The target was a bacterial deazaflavin-dependent oxidoreductase of the nitroreductase family.

Target sequence: MRWFFKLVRSTHATVFRLSGGRIGASIAGMPMLLLTTKGRQSGRAHTVPLGFLMEEDSFVVIASYRGSPRNPAWYLNLQSEPQVTVQVGERNIAVVAKTADAEARARLWNRLVAKTPIYKRFQDRTSRQIPVVYLMPVDSGVEA

Starting minibinder: MEALLQQLRALVAMARQVDDDPDDSEREKRRKRRILRDFYEDFKDAMREMEANPPESPEEAEFRRKVRALYQEFRAALEAQ

Backbone model:
Amino acid sequence: MRWFFKLVRSTHATVFRLSGGRIGASIAGMPMLLLTTKGRQSGRAHTVPLGFLMEEDSFVVIASYRGSPRNPAWYLNLQSEPQVTVQVGERNIAVVAKTADAEARARLWNRLVAKTPIYKRFQDRTSRQIPVVYLMPVDSGVEA
Amino acid sequence: MEALLQQLRALVAMARQVDDDPDDSEREKRRKRRILRDFYEDFKDAMREMEANPPESPEEAEFRRKVRALYQEFRAALEAQ
């Protein structure tokens, strides 16, 4: 399937170029989700691709914004409306966002940097402590 | 195959929102539009090649349907600009 490999390469290159040539969502084998938040000013849906880690049943995402001194819009949107959705493959999952506290962040950050060292460089570029965010599924399957 | 579909979904979302991203300057929006239009040419070429050859299994036929649907969404997103 020549068309398939051609499309895979072009798609990957395009995602890389749109990220500004930075390590993208597929770096170091990190899986990617699509996070949809409600724009805090516009009220409209805003969808971003993010690399994620799993901790228990929660997705963990990082508001690195490539080491910018500013938080990305999706993070600010979560602070305004934390009940959001993620898409992983064909699954659309309702989640509640919660920013990790200092203890949880320290632990998660060490895991992240061990796996993907470029995040240390992003943190070194800014005095902003880059937020780490849990996206906790709201499904009822945890009662048992 | 699922990795490709997820990346295509991301590109559709980015194409739909290219003018509305609050993090982007006008220069960044123009750069992203150019990148997305370059990809559209590659996507068209891949679709042409895909349609020139029959699928080899029912699983491939199903996968092609998903790719074709995403192609139409991507095209629509760019033409709405």

All structures and effects on binding were computed predictions, not measurements.

## Mutant 1

D23E changed a binder loop aspartate that touched and hydrogen-bonded to target Tyr65 and Ala73. F43V shrank a helix 2 residue lying against target Leu7. Versus the starting design, the mutant was predicted to bind about equally well, so the start remained the template, the design that received the next swaps.

Binder Glu23 bonded to target Tyr65 but left Ala73, and the valine still reached target Leu7. The surviving contacts apparently sufficed.

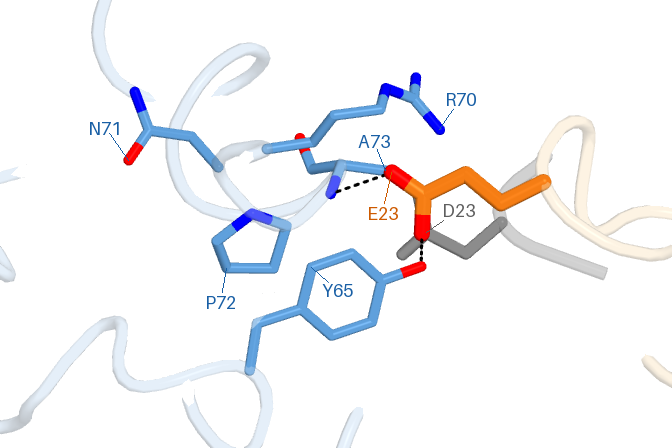
D23E, with the old side chain gray, the new one orange, and target residues including Tyr65 and Ala73 blue. Dashes in these pictures mark polar contacts in a single prediction; some don't hold up in repeat predictions, and the text doesn't count them.

## Mutant 2

A10S added a hydroxyl in helix 1, beside target Pro49. E49M replaced a helix 2 glutamate that touched target Trp3 and paired with Lys6. Honestly, the prediction looked like a wash, and neither swap was kept.

The serine stayed on target Pro49, while the methionine lay along target Arg2, Trp3 and Lys6, perhaps offsetting the lost salt bridge.

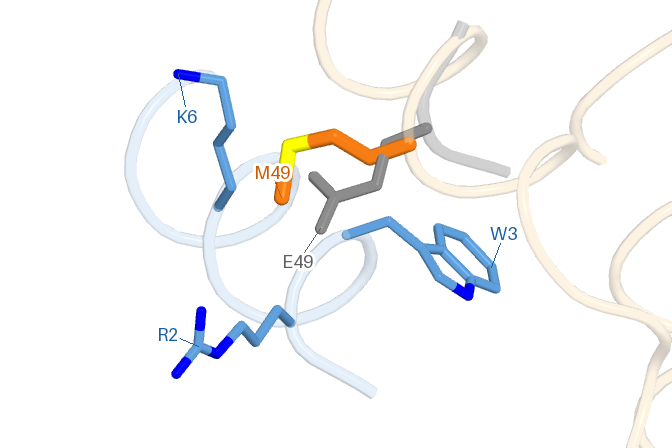
E49M with target Arg2, Trp3 and Lys6.

## Mutant 3

A10W enlarged the alanine facing target Pro49, and D21A trimmed a loop aspartate that grazed target His46. The variant came out near parity in predicted affinity and was set aside.

The tryptophan reached target Val15, Leu18, Ile23, Leu34, Val48 and Pro49, while binder Ala21 had no lasting partner. Binder Gln17 lost its packing against target His46 and Thr47, possibly cancelling any hydrophobic gain.

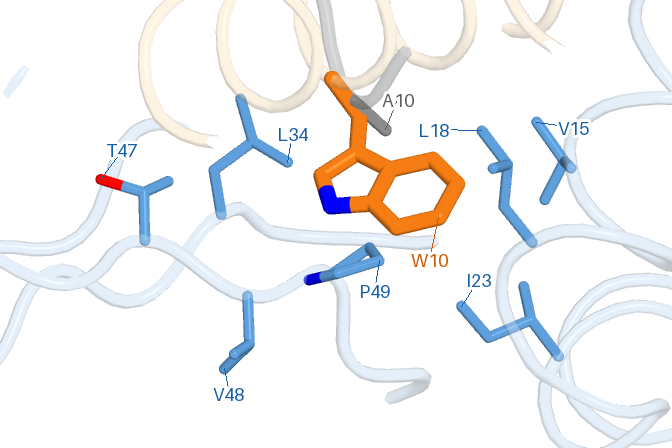
A10W with target residues including Val15, Leu18, Leu34 and Pro49.

## Mutant 4

D21N and P22E altered loop residues that brushed target His46 and rested on target Ala73, respectively. Versus the template, modelled binding was about the same, and both were dropped.

Binder Asn21 still only brushed the histidine, and Glu22 hydrogen-bonded to target Ser42. That may have balanced the loss of binder Asp23's backbone bond to target Tyr65.

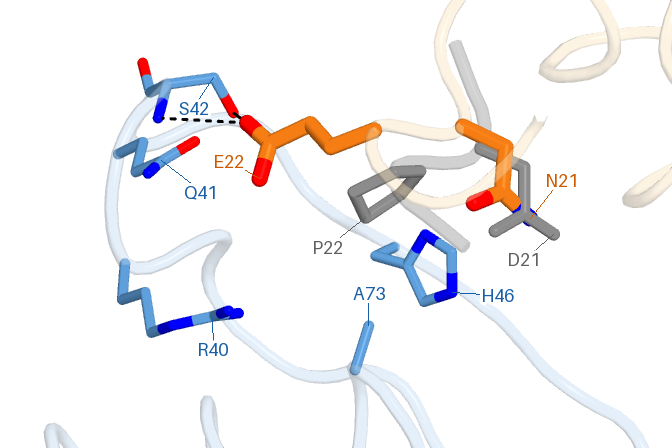
P22E and D21N with target residues including Ser42, His46 and Ala73.

## Mutant 5

E60Y and R64M replaced charged helix 3 residues that touched target Met1 and Trp3, respectively. The mutant looked like an improvement in predicted binding and became the template.

Binder Tyr60 only grazed target Met1, Met64 stayed against target Trp3, and binder Gln6 gained a bond to the target's Met32 backbone. Uncharged side chains may have suited the tryptophan's surroundings, but neither swap could be credited alone.

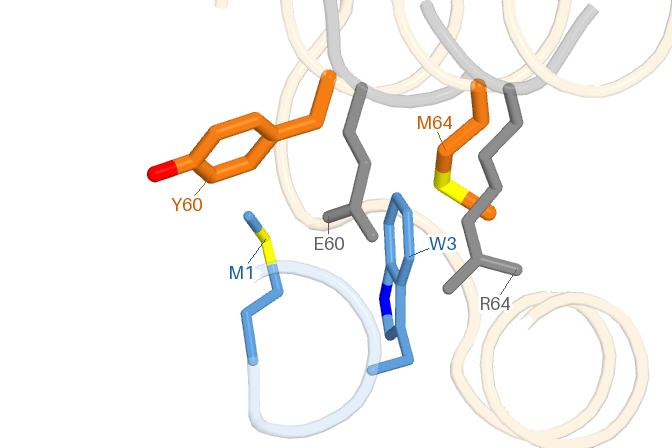
R64M and E60Y with target Met1 and Trp3.

## Mutant 6

Q7E charged a helix 1 position touching target Thr11 and Met32. I35E did likewise in helix 2, against target Arg17 and Leu18. The variant gave a predicted affinity gain, and both swaps joined the template.

Binder Glu7 hydrogen-bonded to target His12 and touched Val15 and Met32. Binder Glu35 preserved the old packing and added a salt bridge to target Arg17. Either carboxylate could have helped by finding a complementary partner.

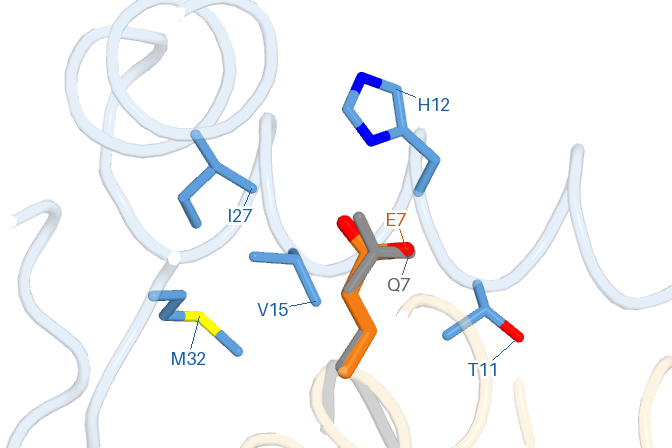
Q7E with target residues including His12, Val15 and Met32.

## Mutant 7

D23S shortened the loop residue on target Tyr65, Pro72 and Ala73. F39A removed a helix 2 ring spanning target Leu7, Ser10, Thr11 and Thr14. Versus the template, predicted binding was far worse, and both were discarded.

Binder Ser23 made no stable contact, and Ala39 reached only target Thr14. Two separate patches had thinned, and either could have driven the loss.

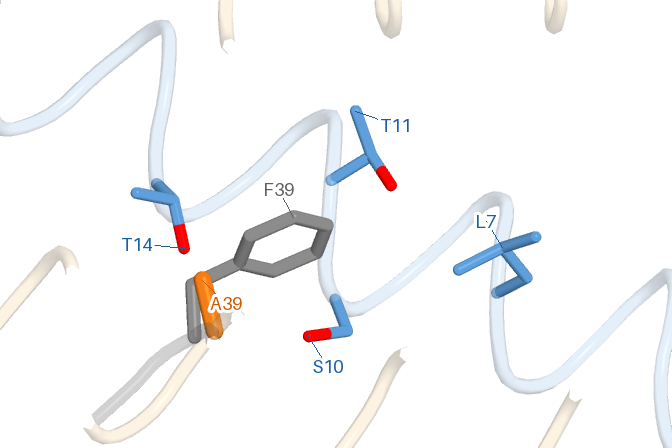
F39A with target Leu7, Ser10, Thr11 and Thr14.

## Mutant 8

L11F enlarged a helix 1 leucine seated on target Thr11, Thr14 and Val15, while F43V again shrank a neighbor of target Leu7. Honestly, the prediction looked like a large step backward, and the template stood.

Both residues kept their partners, but binder Glu7 lost target His12. Since F43V had been tolerated in mutant 1, crowding by binder Phe11 seemed the likelier cause.

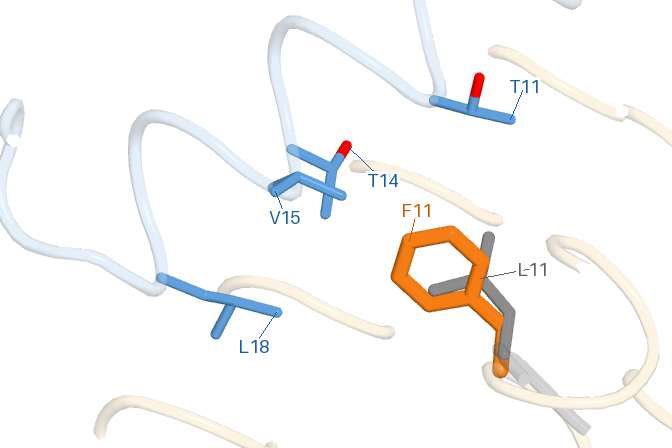
L11F with target Thr11, Thr14, Val15 and Leu18.

## Mutant 9

A10V put a branched residue where alanine touched target Met32 and Pro49. R34E reversed a helix 2 charge with no lasting target partner. The variant showed a predicted affinity loss and was dropped.

Binder Val10 touched target Val15 and Pro49, but both it and binder Gln6 came off target Met32. The glutamate stayed out of contact. Branching within a helix or the charge reversal might have been responsible.

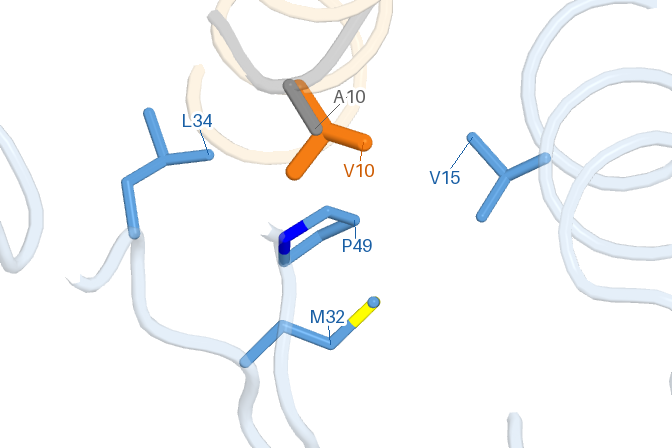
A10V with target Val15, Met32, Leu34 and Pro49.

## Mutant 10

In helix 1, L8N replaced a leucine on target Thr11, and A10F the alanine on target Met32 and Pro49. Versus the template, computed binding was much weaker, so neither was kept.

The asparagine hydrogen-bonded to target Thr11, and the ring met target Val15, Leu34 and Pro49, which binder Met14 no longer touched. Tryptophan had been tolerated at position 10, so bulk alone was a poor explanation; losing the helix-favoring leucine may have mattered.

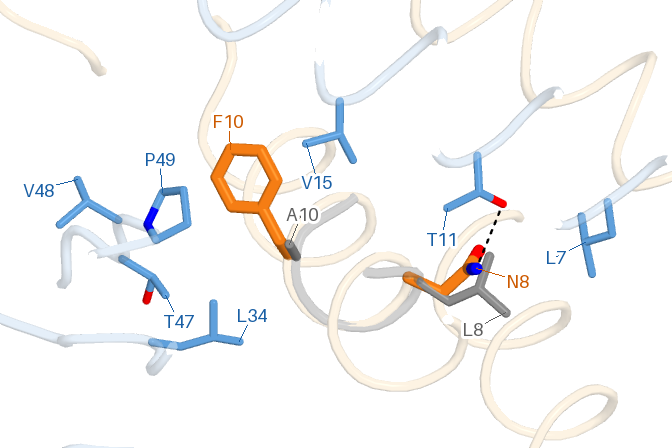
A10F and L8N with target residues including Thr11, Val15, Leu34 and Pro49.

## Mutant 11

Q6M removed a helix 1 amide bonded to the target backbone at Met32, Gln87 and Gly89. K32L replaced a helix 2 lysine on target Leu18. The mutant looked like a step backward in predicted binding and was discarded.

The methionine traded those bonds for packing on target Met32, Leu33, Leu34 and Gly89, and the leucine kept target Leu18. Lost hydrogen bonds were a possible cost, but not one separable from K32L.

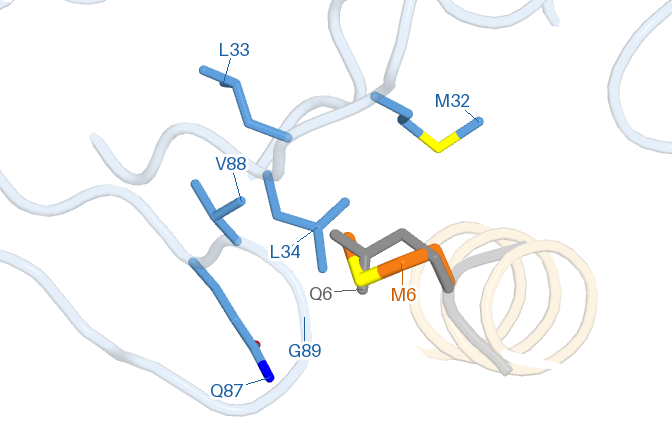
Q6M with target residues including Met32, Leu33, Leu34 and Gly89.

## Mutant 12

L8V shortened the helix 1 leucine on target Thr11, and P22K replaced the loop proline on target Ala73. Predicted affinity fell for this variant, leaving the template unchanged.

Binder Val8 hardly reached the threonine, while Lys22 bonded to target Gln41. The proline had been replaceable in mutant 4, which pointed tentatively to the missing leucine again.

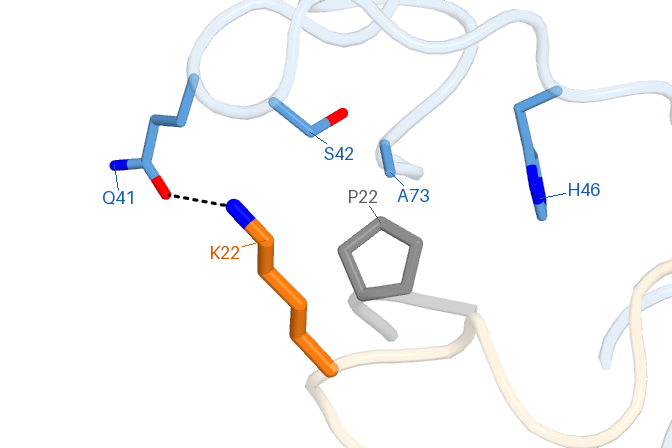
P22K with target Gln41, Ser42, His46 and Ala73.

## Mutant 13

In helix 1, E7Q reverted the glutamate bonded to target His12, and Q17K replaced a glutamine bonded to the target's Thr47 backbone. Versus the template, the mutant was predicted to bind far worse and was dropped.

Binder Gln7 still bonded to the histidine, whereas Lys17 lost hold of the target. The missing backbone bond was a likely cause, though removing the charge at position 7 could have contributed.

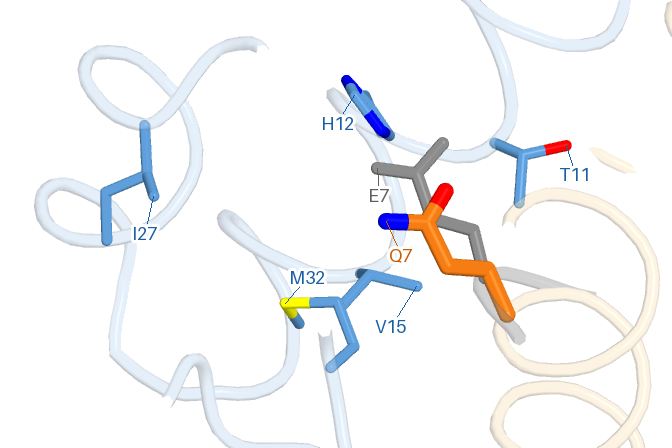
E7Q with target residues including Thr11, His12 and Met32.

## Mutant 14

Q6M again removed the amide bonded to the target backbone, now alongside F39Y on the ring covering target Leu7, Ser10, Thr11 and Thr14. Honestly, modelled binding looked like a wash, and the template stayed.

The methionine touched target Met32, Leu34 and Gly89. The tyrosine kept the ring's contacts and hydrogen-bonded to target Thr11. Either that offset a cost of Q6M, or Q6M was nearly neutral and K32L had hurt mutant 11.

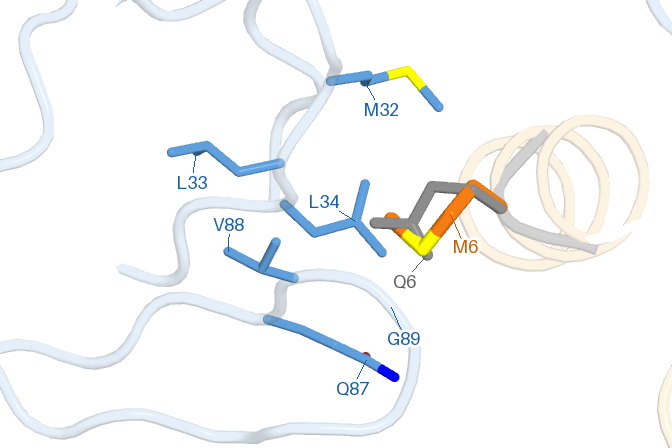
Q6M with target residues including Met32, Leu34, Gln87 and Gly89.

## Mutant 15

Q6I replaced the same backbone-bonding glutamine, and R9L a helix 1 arginine resting on target Gly89. The variant showed a large predicted affinity loss and was discarded.

The isoleucine touched target Met32 and Gly89 without hydrogen bonds, and the leucine only skimmed target Leu34 and Gln87. These shorter, nonpolar residues probably matched the exposed backbone poorly.

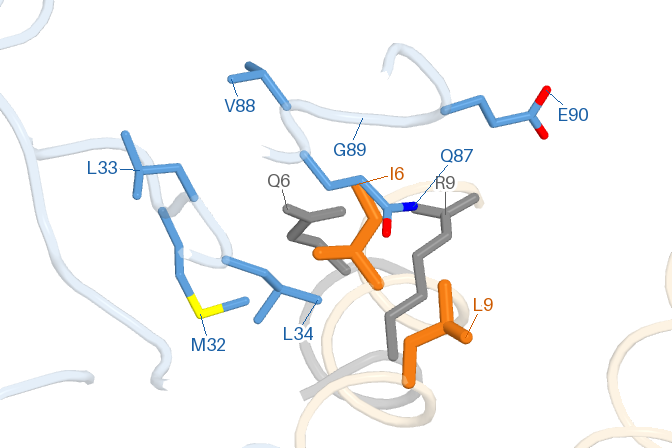
Q6I and R9L with target residues including Met32, Leu34, Gln87 and Gly89.

## Mutant 16

L4F enlarged a helix 1 leucine on target Phe4, Leu7, Val8 and Thr11. A46R lengthened a helix 2 residue on target Leu7. The prediction looked like an improvement, and both swaps were kept.

The ring retained the leucine's partners, and the arginine stretched across target Trp3, Lys6 and Leu7. Fuller packing from either swap may have outweighed two costs at target Lys6: a nearby like charge and a lost salt bridge with binder Glu49.

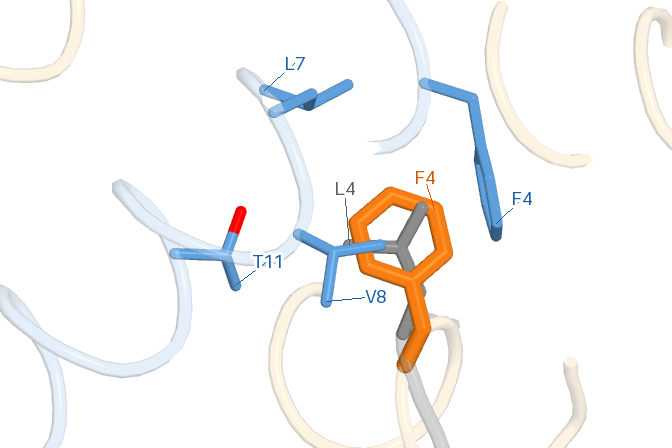
L4F with target Phe4, Leu7, Val8 and Thr11.

## What the predictions favored

Mutant 16 was the best overall, carrying L4F, Q7E, I35E, A46R, E60Y and R64M. It was predicted to bind far better than the start, with a confidently modelled interface.

Final sequence: MEAFLQELRALVAMARQVDDDPDDSEREKRRKRRELRDFYEDFKDRMREMEANPPESPEYAEFMRKVRALYQEFRAALEAQ

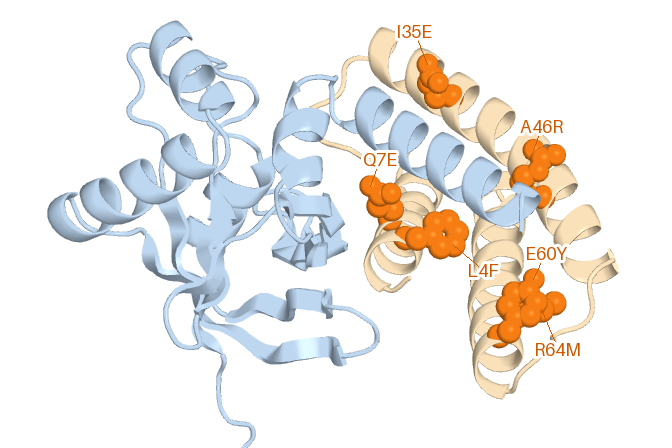
The final complex, with the target pale blue, the binder pale orange and side chains differing from the start as orange spheres.

The predictions favored covering the target's N-terminal helix with nonpolar side chains: binder Phe4, Leu8, Leu11 and an aromatic at position 39. Near target Trp3, they favored long or aromatic residues, with binder Arg46 and Tyr60 both touching it and the tyrosine ultimately hydrogen-bonding to it. Every gain came from paired swaps, so individual credit remained uncertain.

The favored polar residues had specific partners. Binder Glu7 and Glu35 met target His12 and Arg17, binder Gln6 and Gln17 bonded to target backbone, and binder Asp23 held target Tyr65 and Ala73.

Extra contacts at binder position 10 brought no predicted benefit over alanine. The changes to avoid, each seen only alongside another swap, were shortening binder Leu8, enlarging Leu11, cutting back Asp23 and Phe39, putting lysine at position 17, and making positions 6 and 9 nonpolar together.